Researcher: The target is a response regulatory domain-containing protein from Paracoccaceae, possibly just one domain of it.

Target sequence: MEDAGLGADIGTLIIVENFVEADDLRDAFERFHLGPVVHIRSVEHAQAILAETRHRPQLVVLGVTPDADTAQDLLMEQHLRGARILVLNGPPPEVEPLGIAHLSRPYAEDDLNRAIRQLMS

Starting minibinder, 75 residues: SPLRLREFRRSALAEGGEGEGEAFEEFLRSRGLRLTESRVTPLGTYYVYESDDYYVEYYVDPDGNIIYLLIERRR

Where does the binder sit?

Modeller: Binder strand 4 pairs with the target strand around H39, its side chains reaching target F19, V38, I40 and I49. Binder helix 1 lies by target F19, D23 and D24. These structures and outcomes are all predictions, with no measured affinities behind them.

Researcher: What happens with binder substitutions E20→S and E57→Q?

Modeller: The mutant ranks far lower than the start. Serine in helix 2 loses the salt bridge to target R41, while position 57 in strand 3 still only grazes the target. The pose shifts, and binder L5 and F8 lose target D23 and F19 respectively. The missing charge pair is a plausible cause, though it isn't isolated.

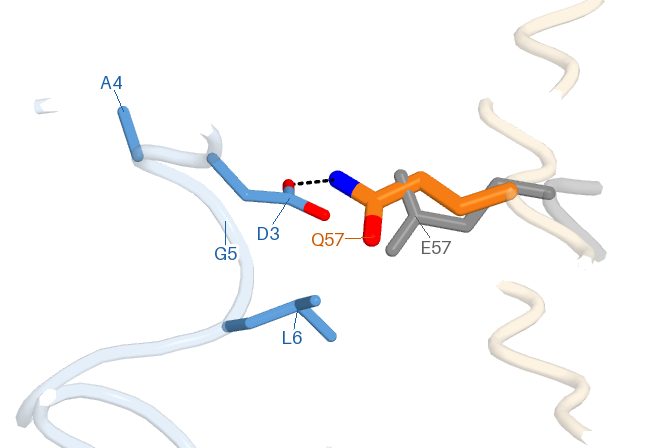
E57→Q near target G5 and L6, with the old side chain gray, the new one orange and target residues blue. The close-ups each come from a single predicted structure, whose polar contacts are dashed; a bond that most other predictions lack is treated as absent in the text.

Researcher: And L69→F with L70→M, in strand 4?

Modeller: Predicted affinity decreases sharply. Position 69 keeps target F19 and its backbone hydrogen bond to target H39, and its ring now touches H39 too. Methionine meets target V38 as leucine does. The contacts don't explain the drop.

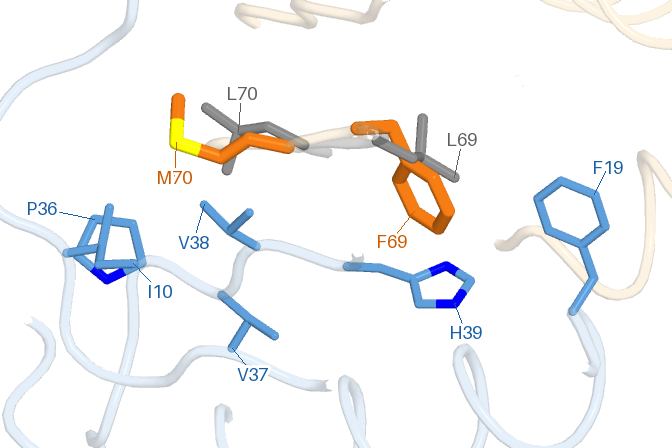
L69→F and L70→M with target F19, V38 and H39.

Researcher: What about Y68→F with L69→Y?

Modeller: This mutant is far less likely to bind, by the model. In the start, binder Y68 rests against target V38, I40 and I49, and L69 against F19. The mutant can't be placed reliably, so I can't separate the effects of the lost hydroxyl at 68 and the added bulk at 69.

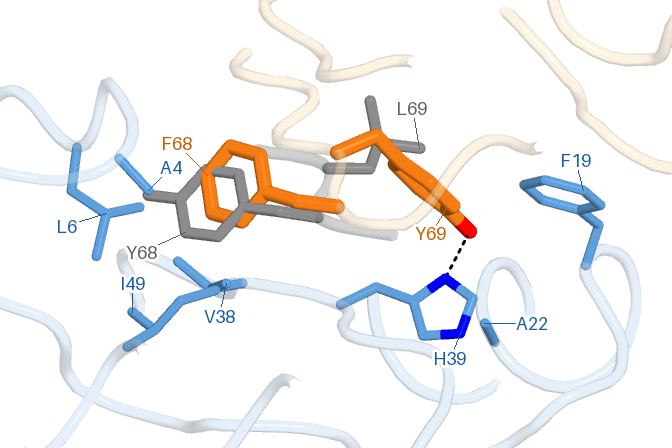
Y68→F and L69→Y with target F19, V38, H39 and I49.

Researcher: How does Y59→I with E72→Q fare?

Modeller: It ranks higher and becomes the running best, so both substitutions carry forward. Position 59 in strand 3 gives up its contact and backbone-directed hydrogen bond with target A4, and brushes target L6 instead. Position 72, ending strand 4, settles more closely against target P36. A neutral amide may suit that nonpolar ring better than a carboxylate, but either substitution could be responsible.

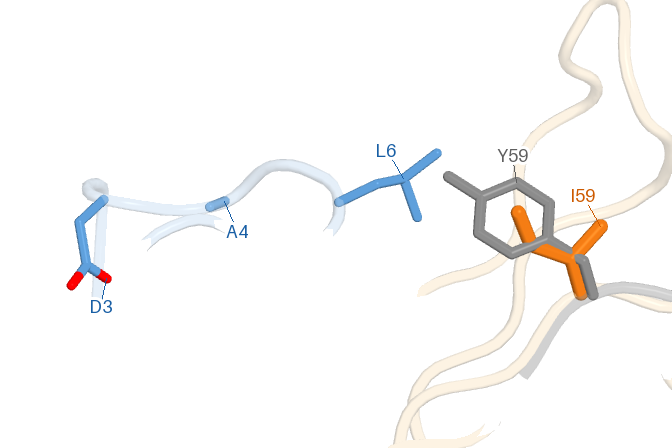
Y59→I near target D3, A4 and L6.

Researcher: From there, R9→Y and L43→V?

Modeller: The pair is predicted to diminish binding. Position 9 in helix 1 touches target V20 either way. Leucine at loop position 43 lies against target A48 and I49, which the shorter valine hardly reaches, so lost hydrophobic contact may matter. Binder R4 also loses its salt bridges to target D23 and D24.

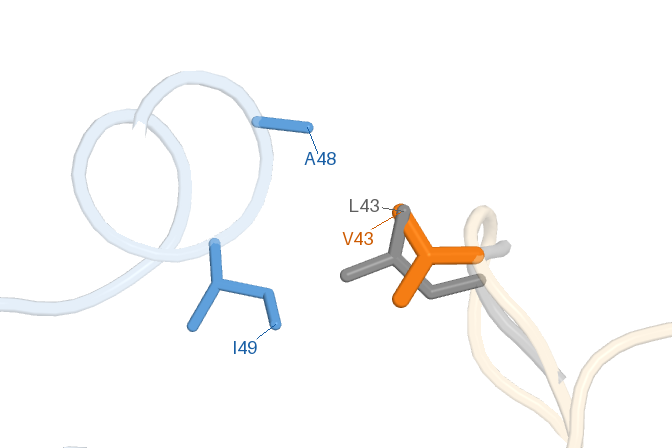
L43→V beside target A48 and I49.

Researcher: What do I59→E and Y68→H do?

Modeller: The mutant ranks far below the running best. Histidine keeps target L6, I40 and I49 but loses V38. Glutamate trades a light touch on target L6 for one on I49, and binder Y46 loses L6 too. Both substitutions bring polarity to a hydrophobic patch, which probably suits it poorly.

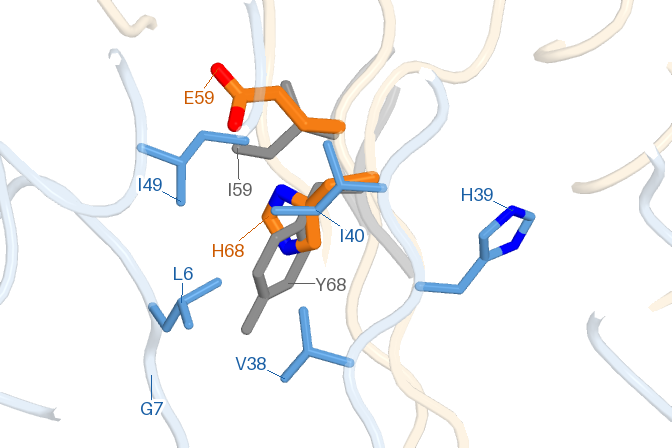
Y68→H and I59→E with target L6, V38, I40 and I49.

Researcher: And L69→H with L70→T?

Modeller: Predicted affinity is essentially unchanged, and the running best stays. Histidine retains target F19 and the backbone pairing, and adds a hydrogen bond to target H39. Threonine retains target V38 and hydrogen-bonds to the backbone of V37. These bonds may repay the cost of burying polar groups.

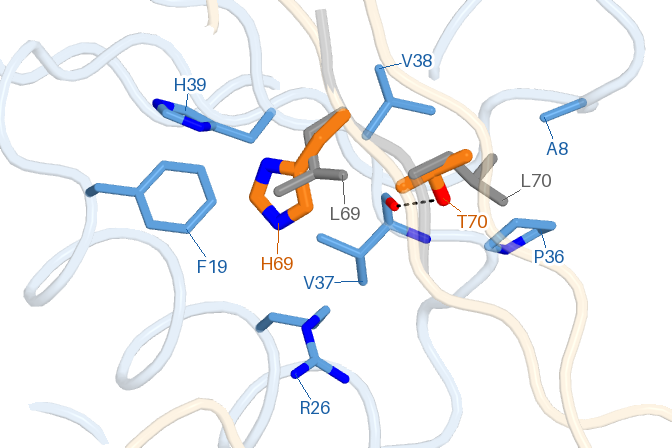
L69→H and L70→T with target F19, V37, V38 and H39.

Researcher: What about L3→R and Y68→V?

Modeller: By the model, the mutant is less likely to bind. Arginine in the N-terminal loop loses leucine's slight contact with target D23. Valine keeps target L6, I40 and I49 but misses V38, perhaps because it is too short. The pose also shifts, breaking the hydrogen bond from binder L5's backbone to target D23.

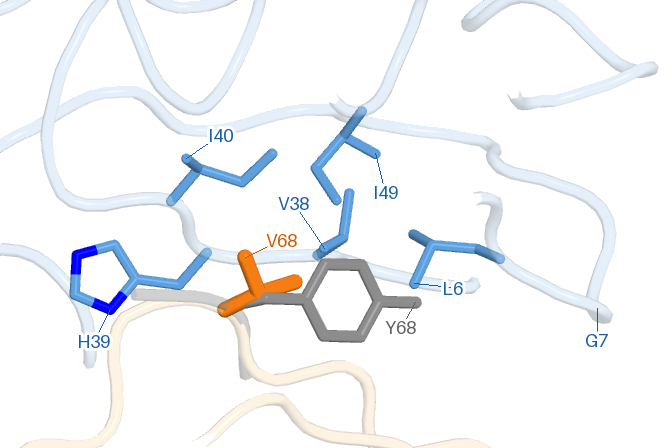
Y68→V with target L6, V38, I40 and I49.

Researcher: Suppose E18→A is paired with I59→E?

Modeller: Predicted affinity decreases. Loop position 18 makes no lasting target contact in either form. Glutamate at 59 loses the touch on target L6, binder Y68 loses L6 as well, and binder R4's salt bridges go. A charge at 59 may unsettle the packing around target L6.

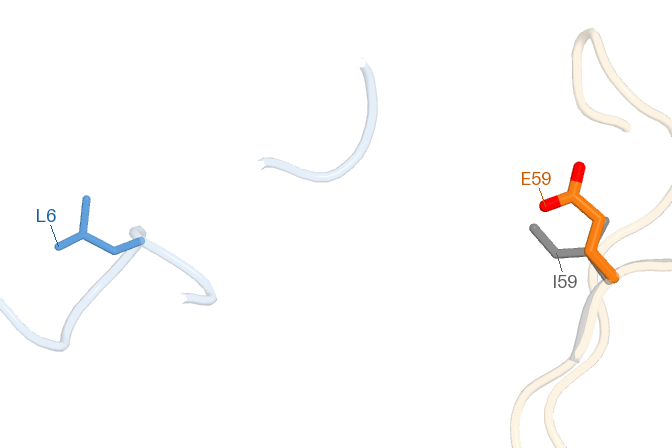
I59→E near target L6.

Researcher: How about R6→Y with L43→E?

Modeller: That ranks lower. Tyrosine in helix 1 forfeits the salt bridge to target D24 and only skims D23. Glutamate at 43 keeps target I49, loses A48 and sits near the negative charge of target E52. Both changes look electrostatically unfavorable.

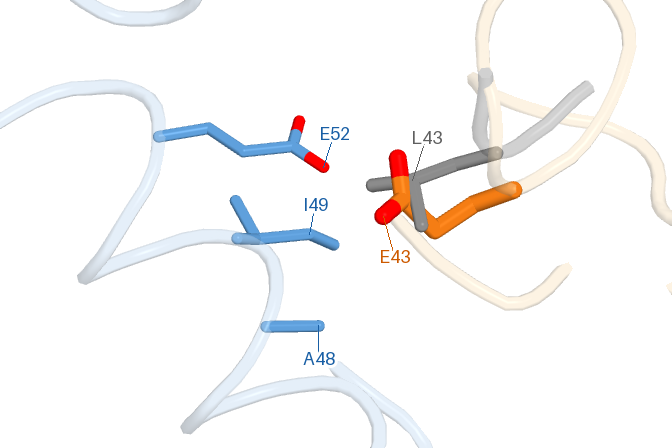
L43→E with target A48, I49 and E52.

Researcher: And E57→T with I66→K?

Modeller: Together they are predicted to diminish binding. Threonine keeps a faint contact with target G5 but loses L6. Lysine, in the loop before strand 4, still meets target F19, but its backbone no longer hydrogen-bonds to target R41. That loss may outweigh gains elsewhere, such as binder Y68 bonding to target H55.

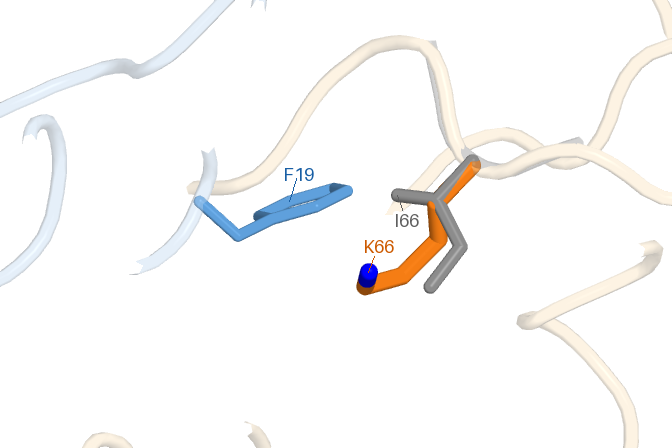
I66→K beside target F19.

Researcher: What happens with R4→K and E20→K?

Modeller: The mutant ranks lower. Binder R4's salt bridges to target D23 and D24 vanish, as does binder E20's to target R41, and neither lysine finds a stable partner. The pose shifts, and binder I66 loses its hydrogen bond to R41. Reversing the charge that faces this arginine is a likely contributor.

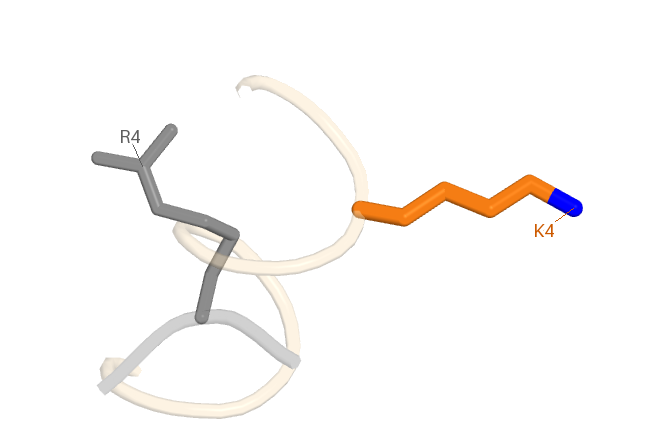
R4→K, with the old binder laid onto the new pose and no target residue close enough to draw.

Researcher: And R4→P with I59→F?

Modeller: Predicted affinity decreases steeply. Proline can't make arginine's salt bridges and leaves the target. Phenylalanine makes fuller contact with target L6, but the pose moves, separating binder L5 from target D23 and binder E20 from target R41. Either the rigid proline or the bulky ring could cause the shift.

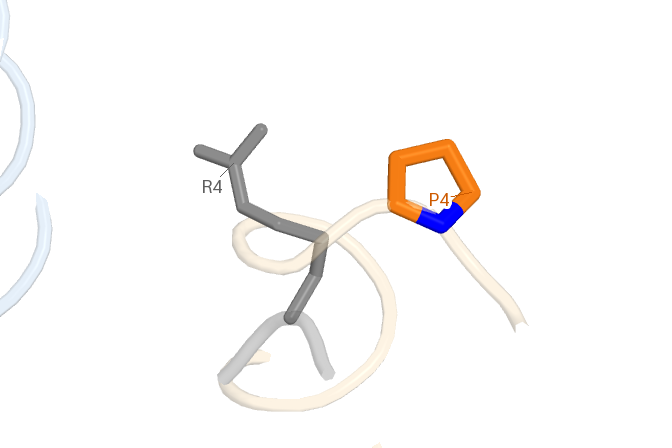
R4→P, with the old binder laid onto the new pose and no target residue near enough to show.

Researcher: What about L5→M and I66→V?

Modeller: These are predicted to boost binding, and both carry forward into the new running best. Methionine in helix 1 keeps the contact and backbone hydrogen bond with target D23 and also reaches F19. Valine preserves isoleucine's contacts with target F19 and R41. Methionine's flexible chain may fit the aromatic ring well, though its effect isn't isolated. Binder R4's salt bridges to target D23 and D24 disappear here too, so they seem dispensable.

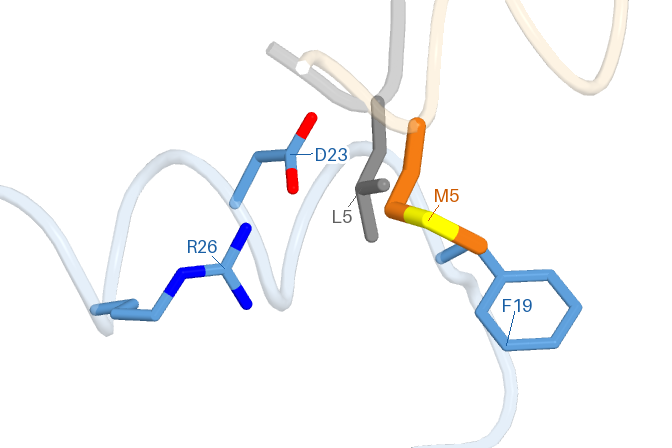
L5→M with target F19, D23 and R26.

Researcher: From that design, M5→F and Y68→A?

Modeller: The model makes this mutant less likely to bind. Phenylalanine keeps target F19 and the backbone bond to D23, but no longer lies against D23. Alanine loses target L6, V38 and the hydrogen bond to H55, and scarcely reaches I40 and I49, probably leaving that patch underfilled. Binder F8 also loses target F19, and binder V66 its bond to R41.

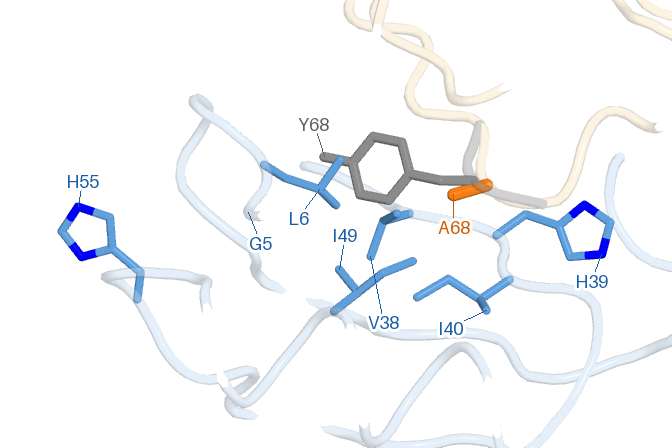
Y68→A with target L6, V38, I40, I49 and H55.

Researcher: And M5→I with L69→Q?

Modeller: It ranks much lower. Isoleucine still touches target D23 but loses the backbone hydrogen bond and target F19. Glutamine keeps F19 and the strand pairing, and adds a hydrogen bond to target H39. Histidine makes a similar bond without a net penalty, which casts suspicion on position 5, though glutamine isn't cleared.

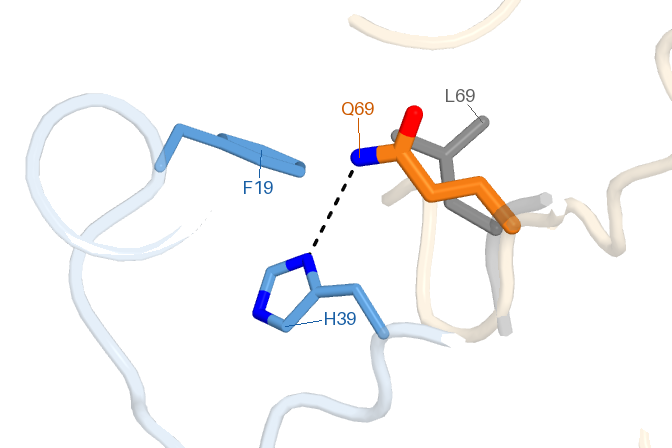
L69→Q with target F19 and H39.

Researcher: What do R10→A and P42→S do?

Modeller: The mutant ranks about level with the running best, and neither substitution is kept. Position 10 in helix 1 stays clear of the target. Serine at loop position 42 turns a glancing contact with target E52 into a hydrogen bond, and binder R6 gains a salt bridge to target D24. Competition from water may limit the value of such bonds.

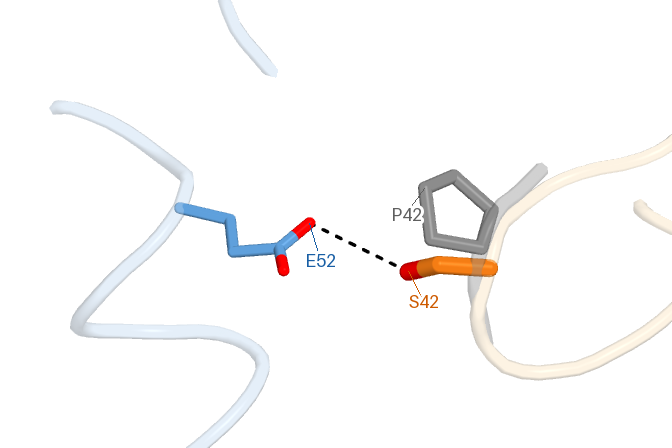
P42→S beside target E52.

Researcher: Which design is best overall?

Modeller: The one carrying L5→M, Y59→I, I66→V and E72→Q. It ranks far higher than the start, and its interface is confidently predicted.

Final sequence: SPLRMREFRRSALAEGGEGEGEAFEEFLRSRGLRLTESRVTPLGTYYVYESDDYYVEYIVDPDGNVIYLLIQRRR

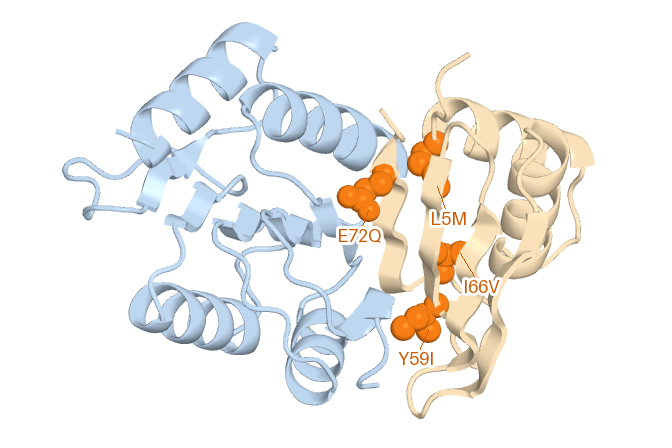
The whole final complex, target pale blue and binder pale orange, with side chains that differ from the start as orange spheres.

Researcher: So what does this target want from a binder?

Modeller: The predictions favor a strand paired with target H39 through binder position 69, with nonpolar side chains around it. Binder M5, F8, V66 and L69 gather on target F19, while the backbones of M5 and V66 bond to target D23 and R41. Binder Y68 spans target L6, V38, I40 and I49 and bonds to H55; every mutant replacing it ranks lower.

They also favor leucine at binder 43 against target A48 and I49, isoleucine at 59 by target L6, glutamine at 72 by target P36, and glutamate at 20 facing target R41. Leucines suit binder 69 and 70, though histidine and threonine together are tolerated.

The predictions disfavor acids at binder 43 or 59, lysine at 20 or 66, smaller side chains at 68, and phenylalanine or tyrosine at 69. Since substitutions come in pairs, each preference is an inference, and extra hydrogen bonds alone don't ensure higher predicted affinity.